# A nanobody against a folate pathway pyrophosphokinase

A site that mixes hydrophobic side chains with acids and bases poses a chemical problem: a binder must cover the nonpolar surface while leaving nearby charges a partner or access to water. Here that site belongs to 2-amino-4-hydroxy-6-hydroxymethyldihydropteridine pyrophosphokinase from Marinifilaceae, and the binder is a nanobody. All structures and binding effects are a model's presumably reasonable estimates, not measurements.

Target sequence: MAKVIFLIGGNLGDREQILKDSANYLEKDIGKVNQCSSIYETEPWGFEHELNFLNQVLAIETKLSPLEVLERTQSIEKIMGRIRKKNRYSERTIDIDILFYDSQIYHSDHLEIPHPRIQERMFALMPMNEILPDLVHPILNKTINELFNECQDKLEVKRFV

Starting nanobody: QVQLQESGGGLVQPGGSLRLSCSASGSIFSIGNMGWYRQALGKQRELVANIIGEYGNYYIDSVKGRFTISRDNAKNMVYLQMNSLKPEDTAVYFCNAMVDGADKSLGYKRYWGQGTQVTVSS

This is the structural model for those sequences.
């Protein structure tokens, strides 16, 4: 069994229900959800969207390999209607990102674990810091709490519920 | 939208040195991490070294102490200084750049150069 950390997020439709549905798909297709952060809200800076993004972190136990996990997340995003346009990042029903897979370092053409941008984004670090503050990033050799305190992302992130 | 051009490869004897260069052009406004990967014949492409913003540089164990990655942001150049080269370092070396997605997502896109051959043999 491996512990996989996901960030799920979206800014279209009934965002709270979409996050719940995504978590249900992940549990059914990938494995048991052991931990779940609060939902956090961020503004869609630079876009003409009226709805803010909601983000949530999940910790899931799985027997799937990293690549199998990726394939499942991509299937779930398709089922939930994610729009994949190269120059339009703001219009998503759901976005499911793999943040960690145990303490493994995995680099291929299609998948990087740990996710290469975790340290750059408060909307990922704040929910991670809530449930996994002592998790050590295997490349950066810092805890999530340390990365959270060092993060220079100025985008406002606040607890949604 | 980003174009990467490697240079500096070649044939060298074991124990020798090479310096690889990578220039980035095109829509380079949002380039985040840059690095080097390599692909030996019949193998998958593997990471060699990355520059991770202000967090420092990462190297795989087999090249630590021998290779040094550096970046010149003013010129949009990345370098890989390769010292004490071994036959096992023989591969095509690829420059890689990641372009950040929108601020409210973790999306990114990776761009690859065409590669430059490094051959270490006696």
């Amino acid at each position: 069994m491996a512990k996989v950390i996901f960030l799920i997020g979206g800014n279209l439709g009934d965002r709270e229900q979409i996050l719940k549905d995504s978590a249900n798909y992940l549990e059914k297709d990938i494995g048991k959800v052991n931990q779940c952060s609060s939902i956090y809200e961020t503004e869609p800076w630079g876009f003409e969207h009226e709805l803010n993004f909601l983000n949530q972190v999940l910790a899931i136990e799985t027997k799937l390999s990293p690549l199998e996990v990726l394939e499942r997340t991509q299937s779930i995003e398709k089922i939930m209607g994610r729009i994949r346009k190269k120059n339009r990042y703001s219009e998503r029903t759901i976005d499911i990102d793999i943040l960690f897979y145990d303490s493994q370092i995995y680099h291929s053409d299609h998948l990087e674990i740990p996710h290469p941008r975790i340290q750059e984004r408060m909307f990922a670090l704040m929910p991670m810091n809530e449930i996994l503050p002592d998790l050590v990033h295997p490349i950066l050799n810092k805890t999530i709490n340390e990365l959270f305190n060092e993060c220079q992302d100025k985008l406002e992130v606040k607890r949604f519920v | 939208q980003v174009q990467l051009q490697e240079s500096g490869g070649g044939l060298v004897q074991p124990g020798g040195s090479l310096r690889l260069s990578c220039s980035a052009s095109g829509s380079i406004f949002s380039i985040g991490n840059m690095g080097w990967y390599r692909q030996a014949l019949g193998k998958q492409r593997e990471l060699v070294a990355n520059i991770i913003g202000e967090y420092g540089n990462y190297y795989i164990d087999s090249v630590k102490g021998r290779f040094t990655i550096s970046r010149d942001n003013a010129k949009n150049m990345v370098y890989l200084q390769m010292n004490s080269l071994k036959p096992e370092d023989t591969a095509v070396y690829f420059c890689n750049a990641m372009v950040d997605g929108a601020d409210k997502s973790l999306g990114y896109k990776r761009y690859w150069g065409q590669g430059t051959q490094v051959t270490v043999s006696s």

Numbering is sequential along each chain and follows no antibody scheme. Initially, the binder's CDR3 loop lies against target H115, P116 and R117, CDR2 meets target I139 and L140, and the framework reaches target H107 and D109. Each variant alters the best binder so far, called the current lead.

## The CDR3 loop

With L to I at position 106 and Y to N at position 108, the predicted grip on the target is far looser than before. Binder L106 originally nestles among target L7, H115, F123 and their neighbours, while binder Y108 covers target H115 through R117. The variant cannot be placed reliably, and neither substitution can be blamed alone.

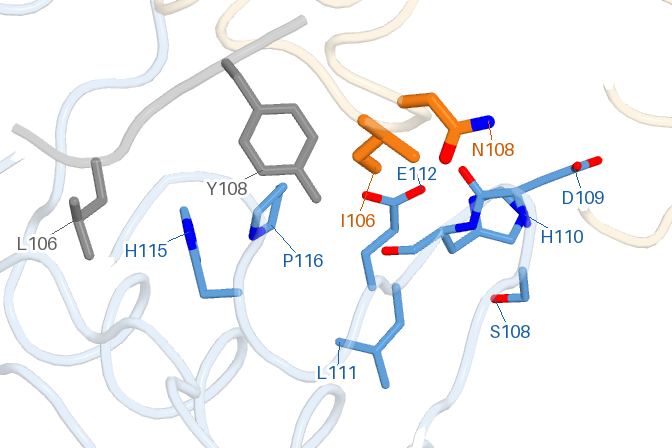
L to I at position 106 and Y to N at position 108, overlaid on the earlier pose near target E112, H115 and P116, with old side chains gray, new ones orange and target residues blue. These views use one predicted model apiece and draw its polar contacts as dashes; the text goes by what most predictions agree on, which may be fewer bonds.

The variant with N to T at position 57 and L to M at position 106 is predicted to bind more tightly and becomes the current lead. Position 57 makes no lasting contact either way. Methionine keeps leucine's partners and adds target I118 and A124, suggesting that a longer, flexible chain fits better, although its effect is not isolated.

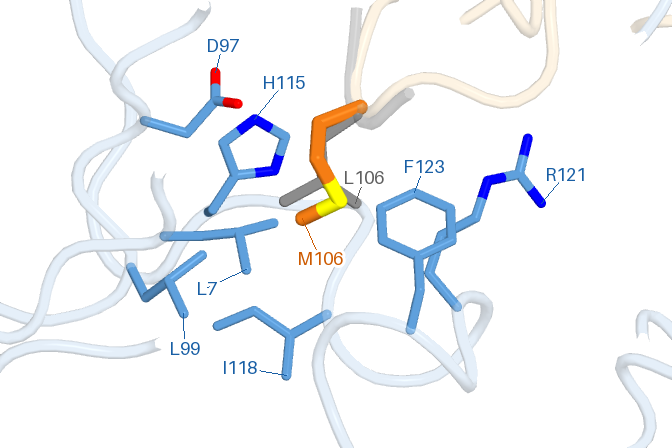
L to M at position 106, among target L7, H115, I118 and F123.

With K to H at position 104 and G to S at position 107, the modelled complex is tighter, and both substitutions are kept. Lysine rests on target W45, whereas histidine meets target E43, P44 and F53 and hydrogen-bonds to the E43 backbone. This may outweigh the backbone hydrogen bond to target R117 that position 107 loses here.

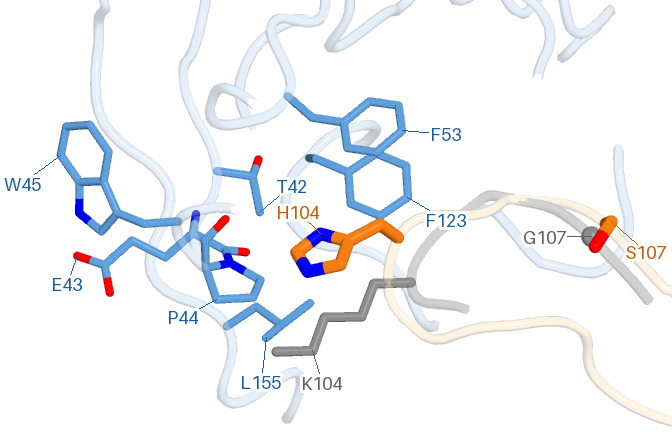
K to H at position 104 and G to S at position 107, with target E43, P44, W45 and F53.

After G to Q at position 101, the predicted grip is looser. Glycine grazes target R121, glutamine finds no stable partner, and binder Y37 loses a hydrogen bond to target H107. Other contacts appear elsewhere, so the cause is uncertain; the loop may need glycine's flexibility.

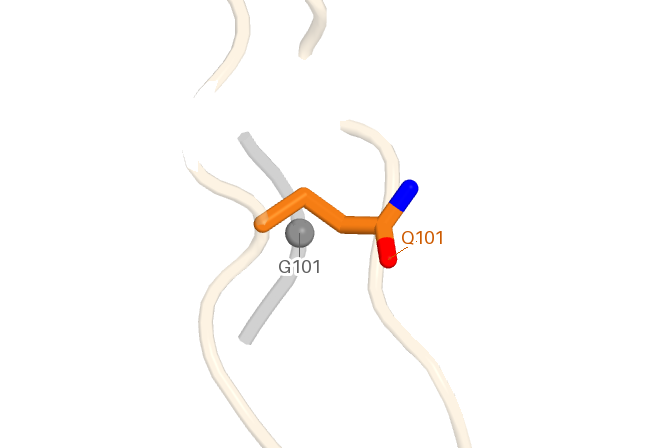
G to Q at position 101, with no target residue near enough to draw.

## CDR1 and the surface around target E112

The variant with G to S at position 32 and N to R at position 33 is predicted to bind less tightly than the current lead. Serine adds glancing contacts around target P116. Arginine exchanges asparagine's faint contacts for a salt bridge with target E112, and binder Y37 loses its bond to target H107. The ion pair may not repay the cost of shedding water.

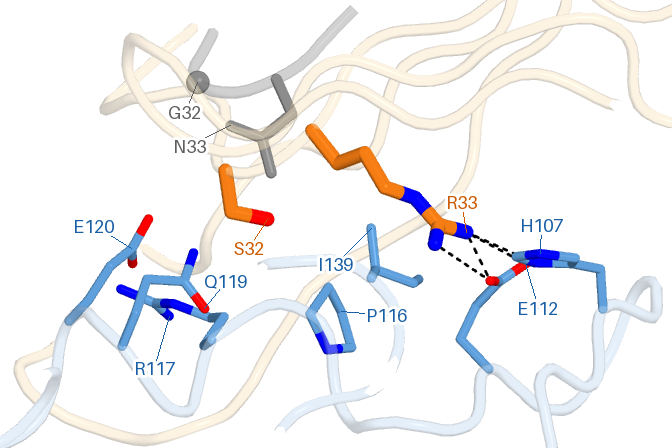
G to S at position 32 and N to R at position 33, near target H107, E112 and P116.

With N to R at position 33 and A to G at position 102, the modelled complex is weaker. Arginine again pairs with target E112, while position 102 stops brushing target R121. Contacts gained elsewhere do not rescue the variant, which casts suspicion on the recurring arginine.

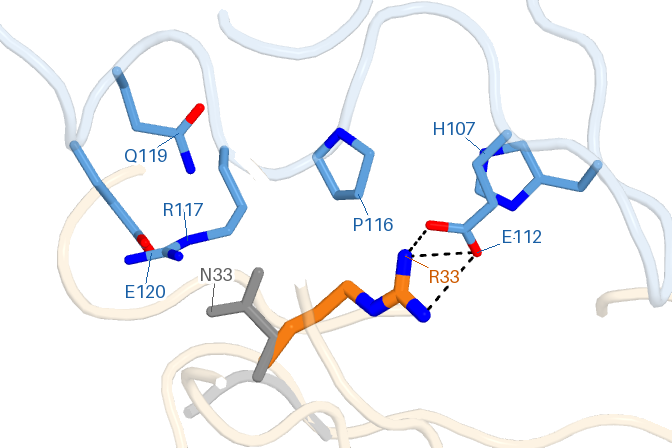
N to R at position 33, near target H107, E112 and P116.

After Y to L at position 58 and Y to W at position 108, the predicted grip loosens. Position 58 leaves target I105 and I139 for H107. Tryptophan gives up target H115 and R117 for the stretch from D109 to E112, and binder R45 loses its salt bridge with target D109. Either substitution could be unsettling the fit.

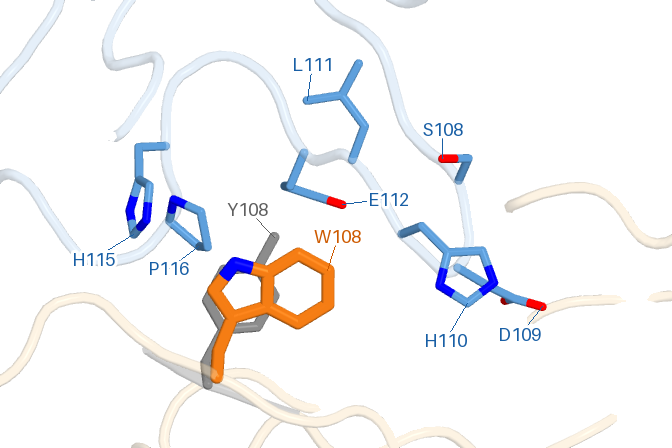
Y to W at position 108, beside target S108 through E112, H115 and P116.

## The flank of CDR3

The variant with S to T at position 105 is predicted to bind about as tightly as the current lead and is not kept. Its backbone hydrogen bond moves from target R121 to R117, and the added methyl group appears to offer little.

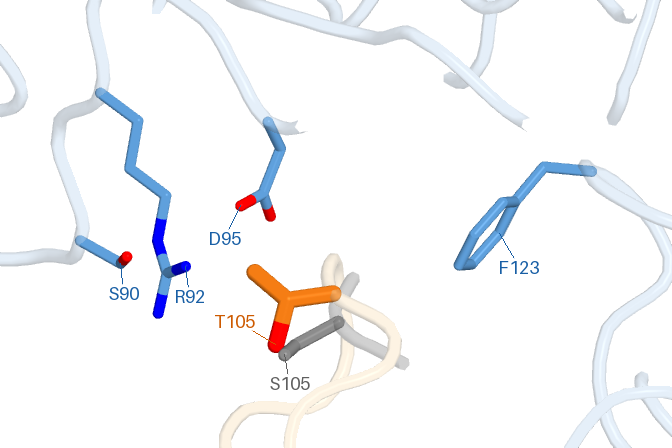
S to T at position 105, near target S90, R92, D95 and F123.

With H to R at position 104, the modelled complex is about as tight as before, so histidine stays. Arginine trades target E43, P44 and F53 for W45 and L155, apparently an even exchange.

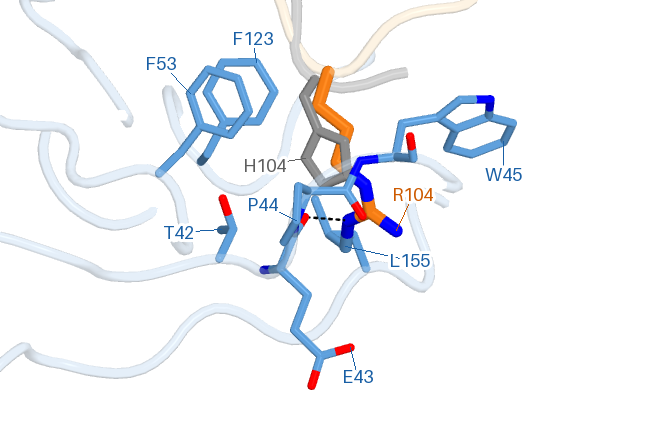
H to R at position 104, with target E43, W45, F53 and L155.

After A to E at position 102, the predicted grip is essentially unchanged, and alanine remains. A light touch on target R121 gives way to a salt bridge with target R92. Competition from water may cancel its value.

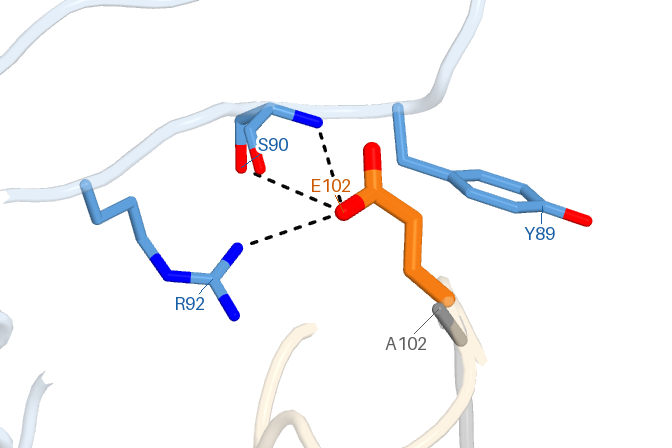
A to E at position 102, near target Y89, S90 and R92.

## Across the three binding loops

The variant with G to S at position 32 and I to Y at position 52 is predicted to bind more tightly and becomes the current lead. Serine only skims target E120. Tyrosine spans target I139 and L140, where isoleucine reaches just L140, and binder Y55 also settles against that leucine. Broader hydrophobic coverage is a plausible cause, though the substitutions are not tested separately.

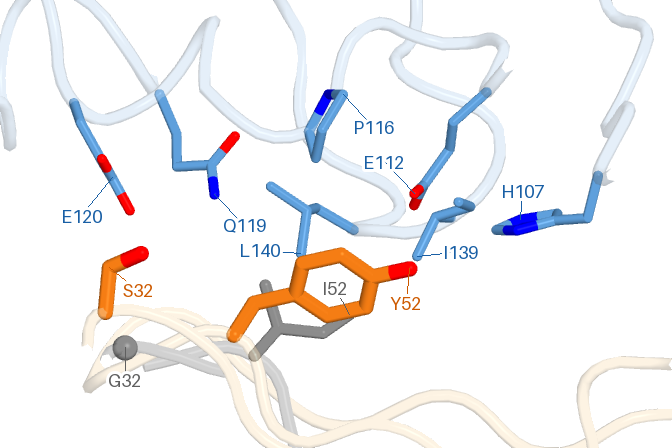
I to Y at position 52 and G to S at position 32, with target E120, I139 and L140.

With S to T at position 105 in this new background, the modelled complex is about as tight as the current lead's, and serine stays. Both residues bond to target R117 through their backbone, which may explain the indifference.

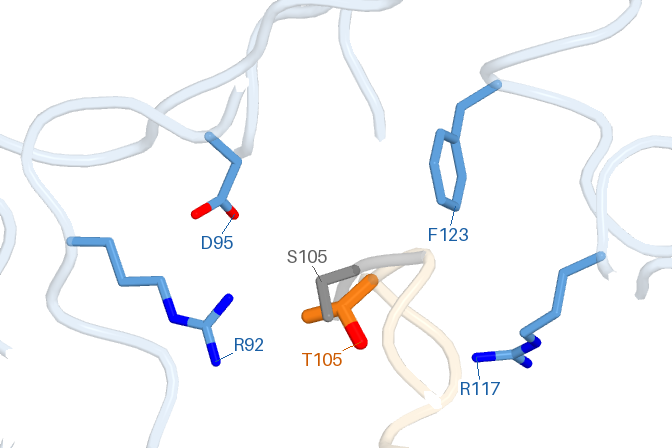
S to T at position 105, near target R92, D95, R117 and F123.

After N to K at position 33 and D to E at position 103, the predicted grip is far looser. Lysine replaces faint contacts with a salt bridge to target E112, and position 103, previously unengaged, meets target W45. These gains do not explain the drop, but a positive charge at position 33 again accompanies a loss.

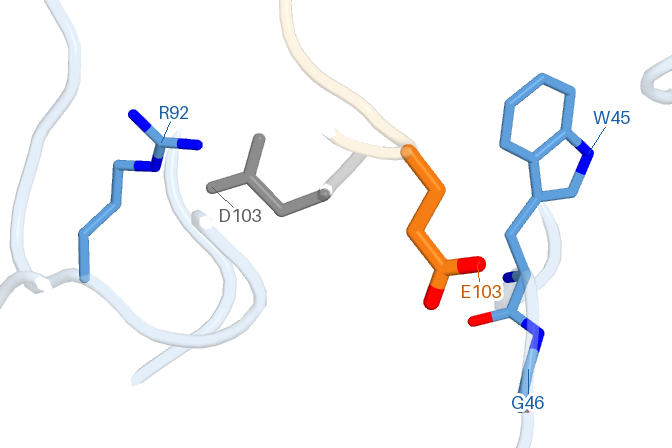
D to E at position 103, near target W45, G46 and R92.

The variant with Y to I at position 58 and M to Y at position 106 is predicted to bind far less tightly. It removes the ring lying on target I105 and I139 and the methionine enclosed by target L7, I118 and F123, and no dependable binding geometry emerges. Tyrosine may be too bulky for that pocket, but position 58 could also contribute.

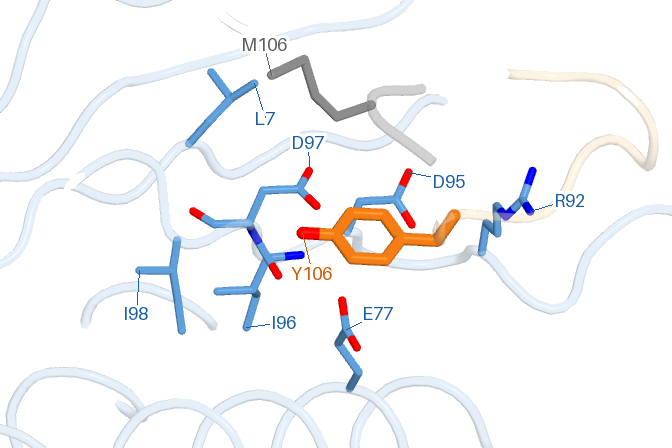
M to Y at position 106, overlaid on the earlier pose near target L7, D95 and D97.

With S to Y at position 32, the modelled complex is far weaker. Where serine grazes target E120, the ring presses on both E120 and R117. Although new polar contacts form elsewhere, binder S105 loses its backbone bond to target R117, suggesting that bulk here disturbs a partner of CDR3.

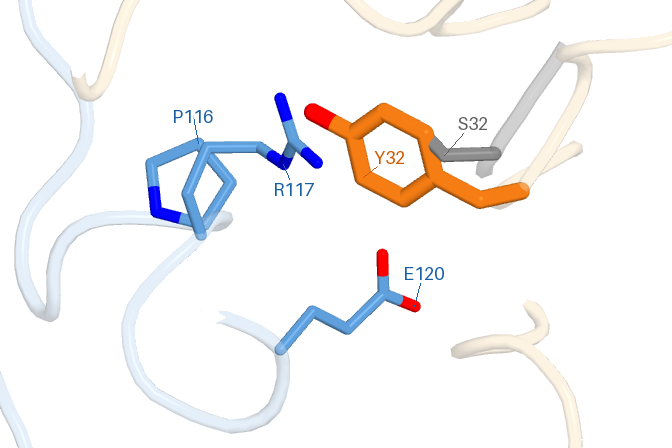
S to Y at position 32, beside target P116, R117 and E120.

After E to V at position 54, the predicted grip is tighter, and valine is kept. Glutamate has no stable partner, and valine merely brushes target Q152. The benefit may be indirect: neighbouring binder Y55 leaves target L140 and gains hydrogen bonds with target K142 and Q152, while binder Y108 adds contact with target E112.

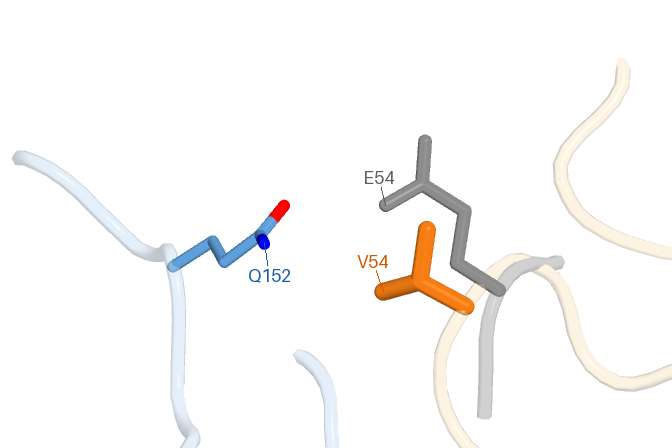
E to V at position 54, beside target Q152.

## The whole interface

This variant is the best overall, with predicted binding far stronger than the starting design's. It carries the new residues S32, Y52, V54, T57, H104, M106 and S107.

Final nanobody: QVQLQESGGGLVQPGGSLRLSCSASGSIFSISNMGWYRQALGKQRELVANIYGVYGTYYIDSVKGRFTISRDNAKNMVYLQMNSLKPEDTAVYFCNAMVDGADHSMSYKRYWGQGTQVTVSS

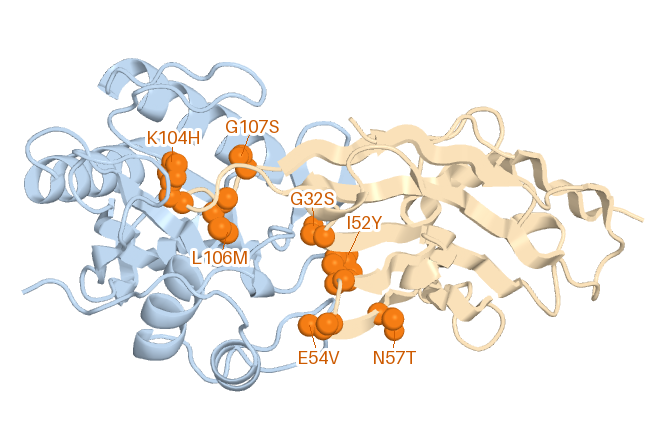
The final complex, with the target pale blue, the binder pale orange and side chains that differ from the start as orange spheres.

The predictions favor a CDR3 anchored by a flexible hydrophobic residue, methionine, at position 106, with tyrosine at 108 covering target H115 through R117. Binder M98, D100 and the loop backbone also engage target R117, and binder R110 pairs with target E112. Position 104 accepts histidine or arginine, and 105 serine or threonine. In CDR2, they favor tyrosines at 52 and 58 over the hydrophobic patch around target I139, and valine over glutamate at 54, beside the hydrogen-bonding Y55.

They disfavor a bulky ring at binder position 32 and glutamine in place of G101. On the weaker evidence of paired substitutions, they also disfavor positive charge at 33, isoleucine or tyrosine at 106, aliphatic residues at 58, and asparagine or tryptophan at 108. An added salt bridge is, by itself, no reason to expect tighter binding at this site.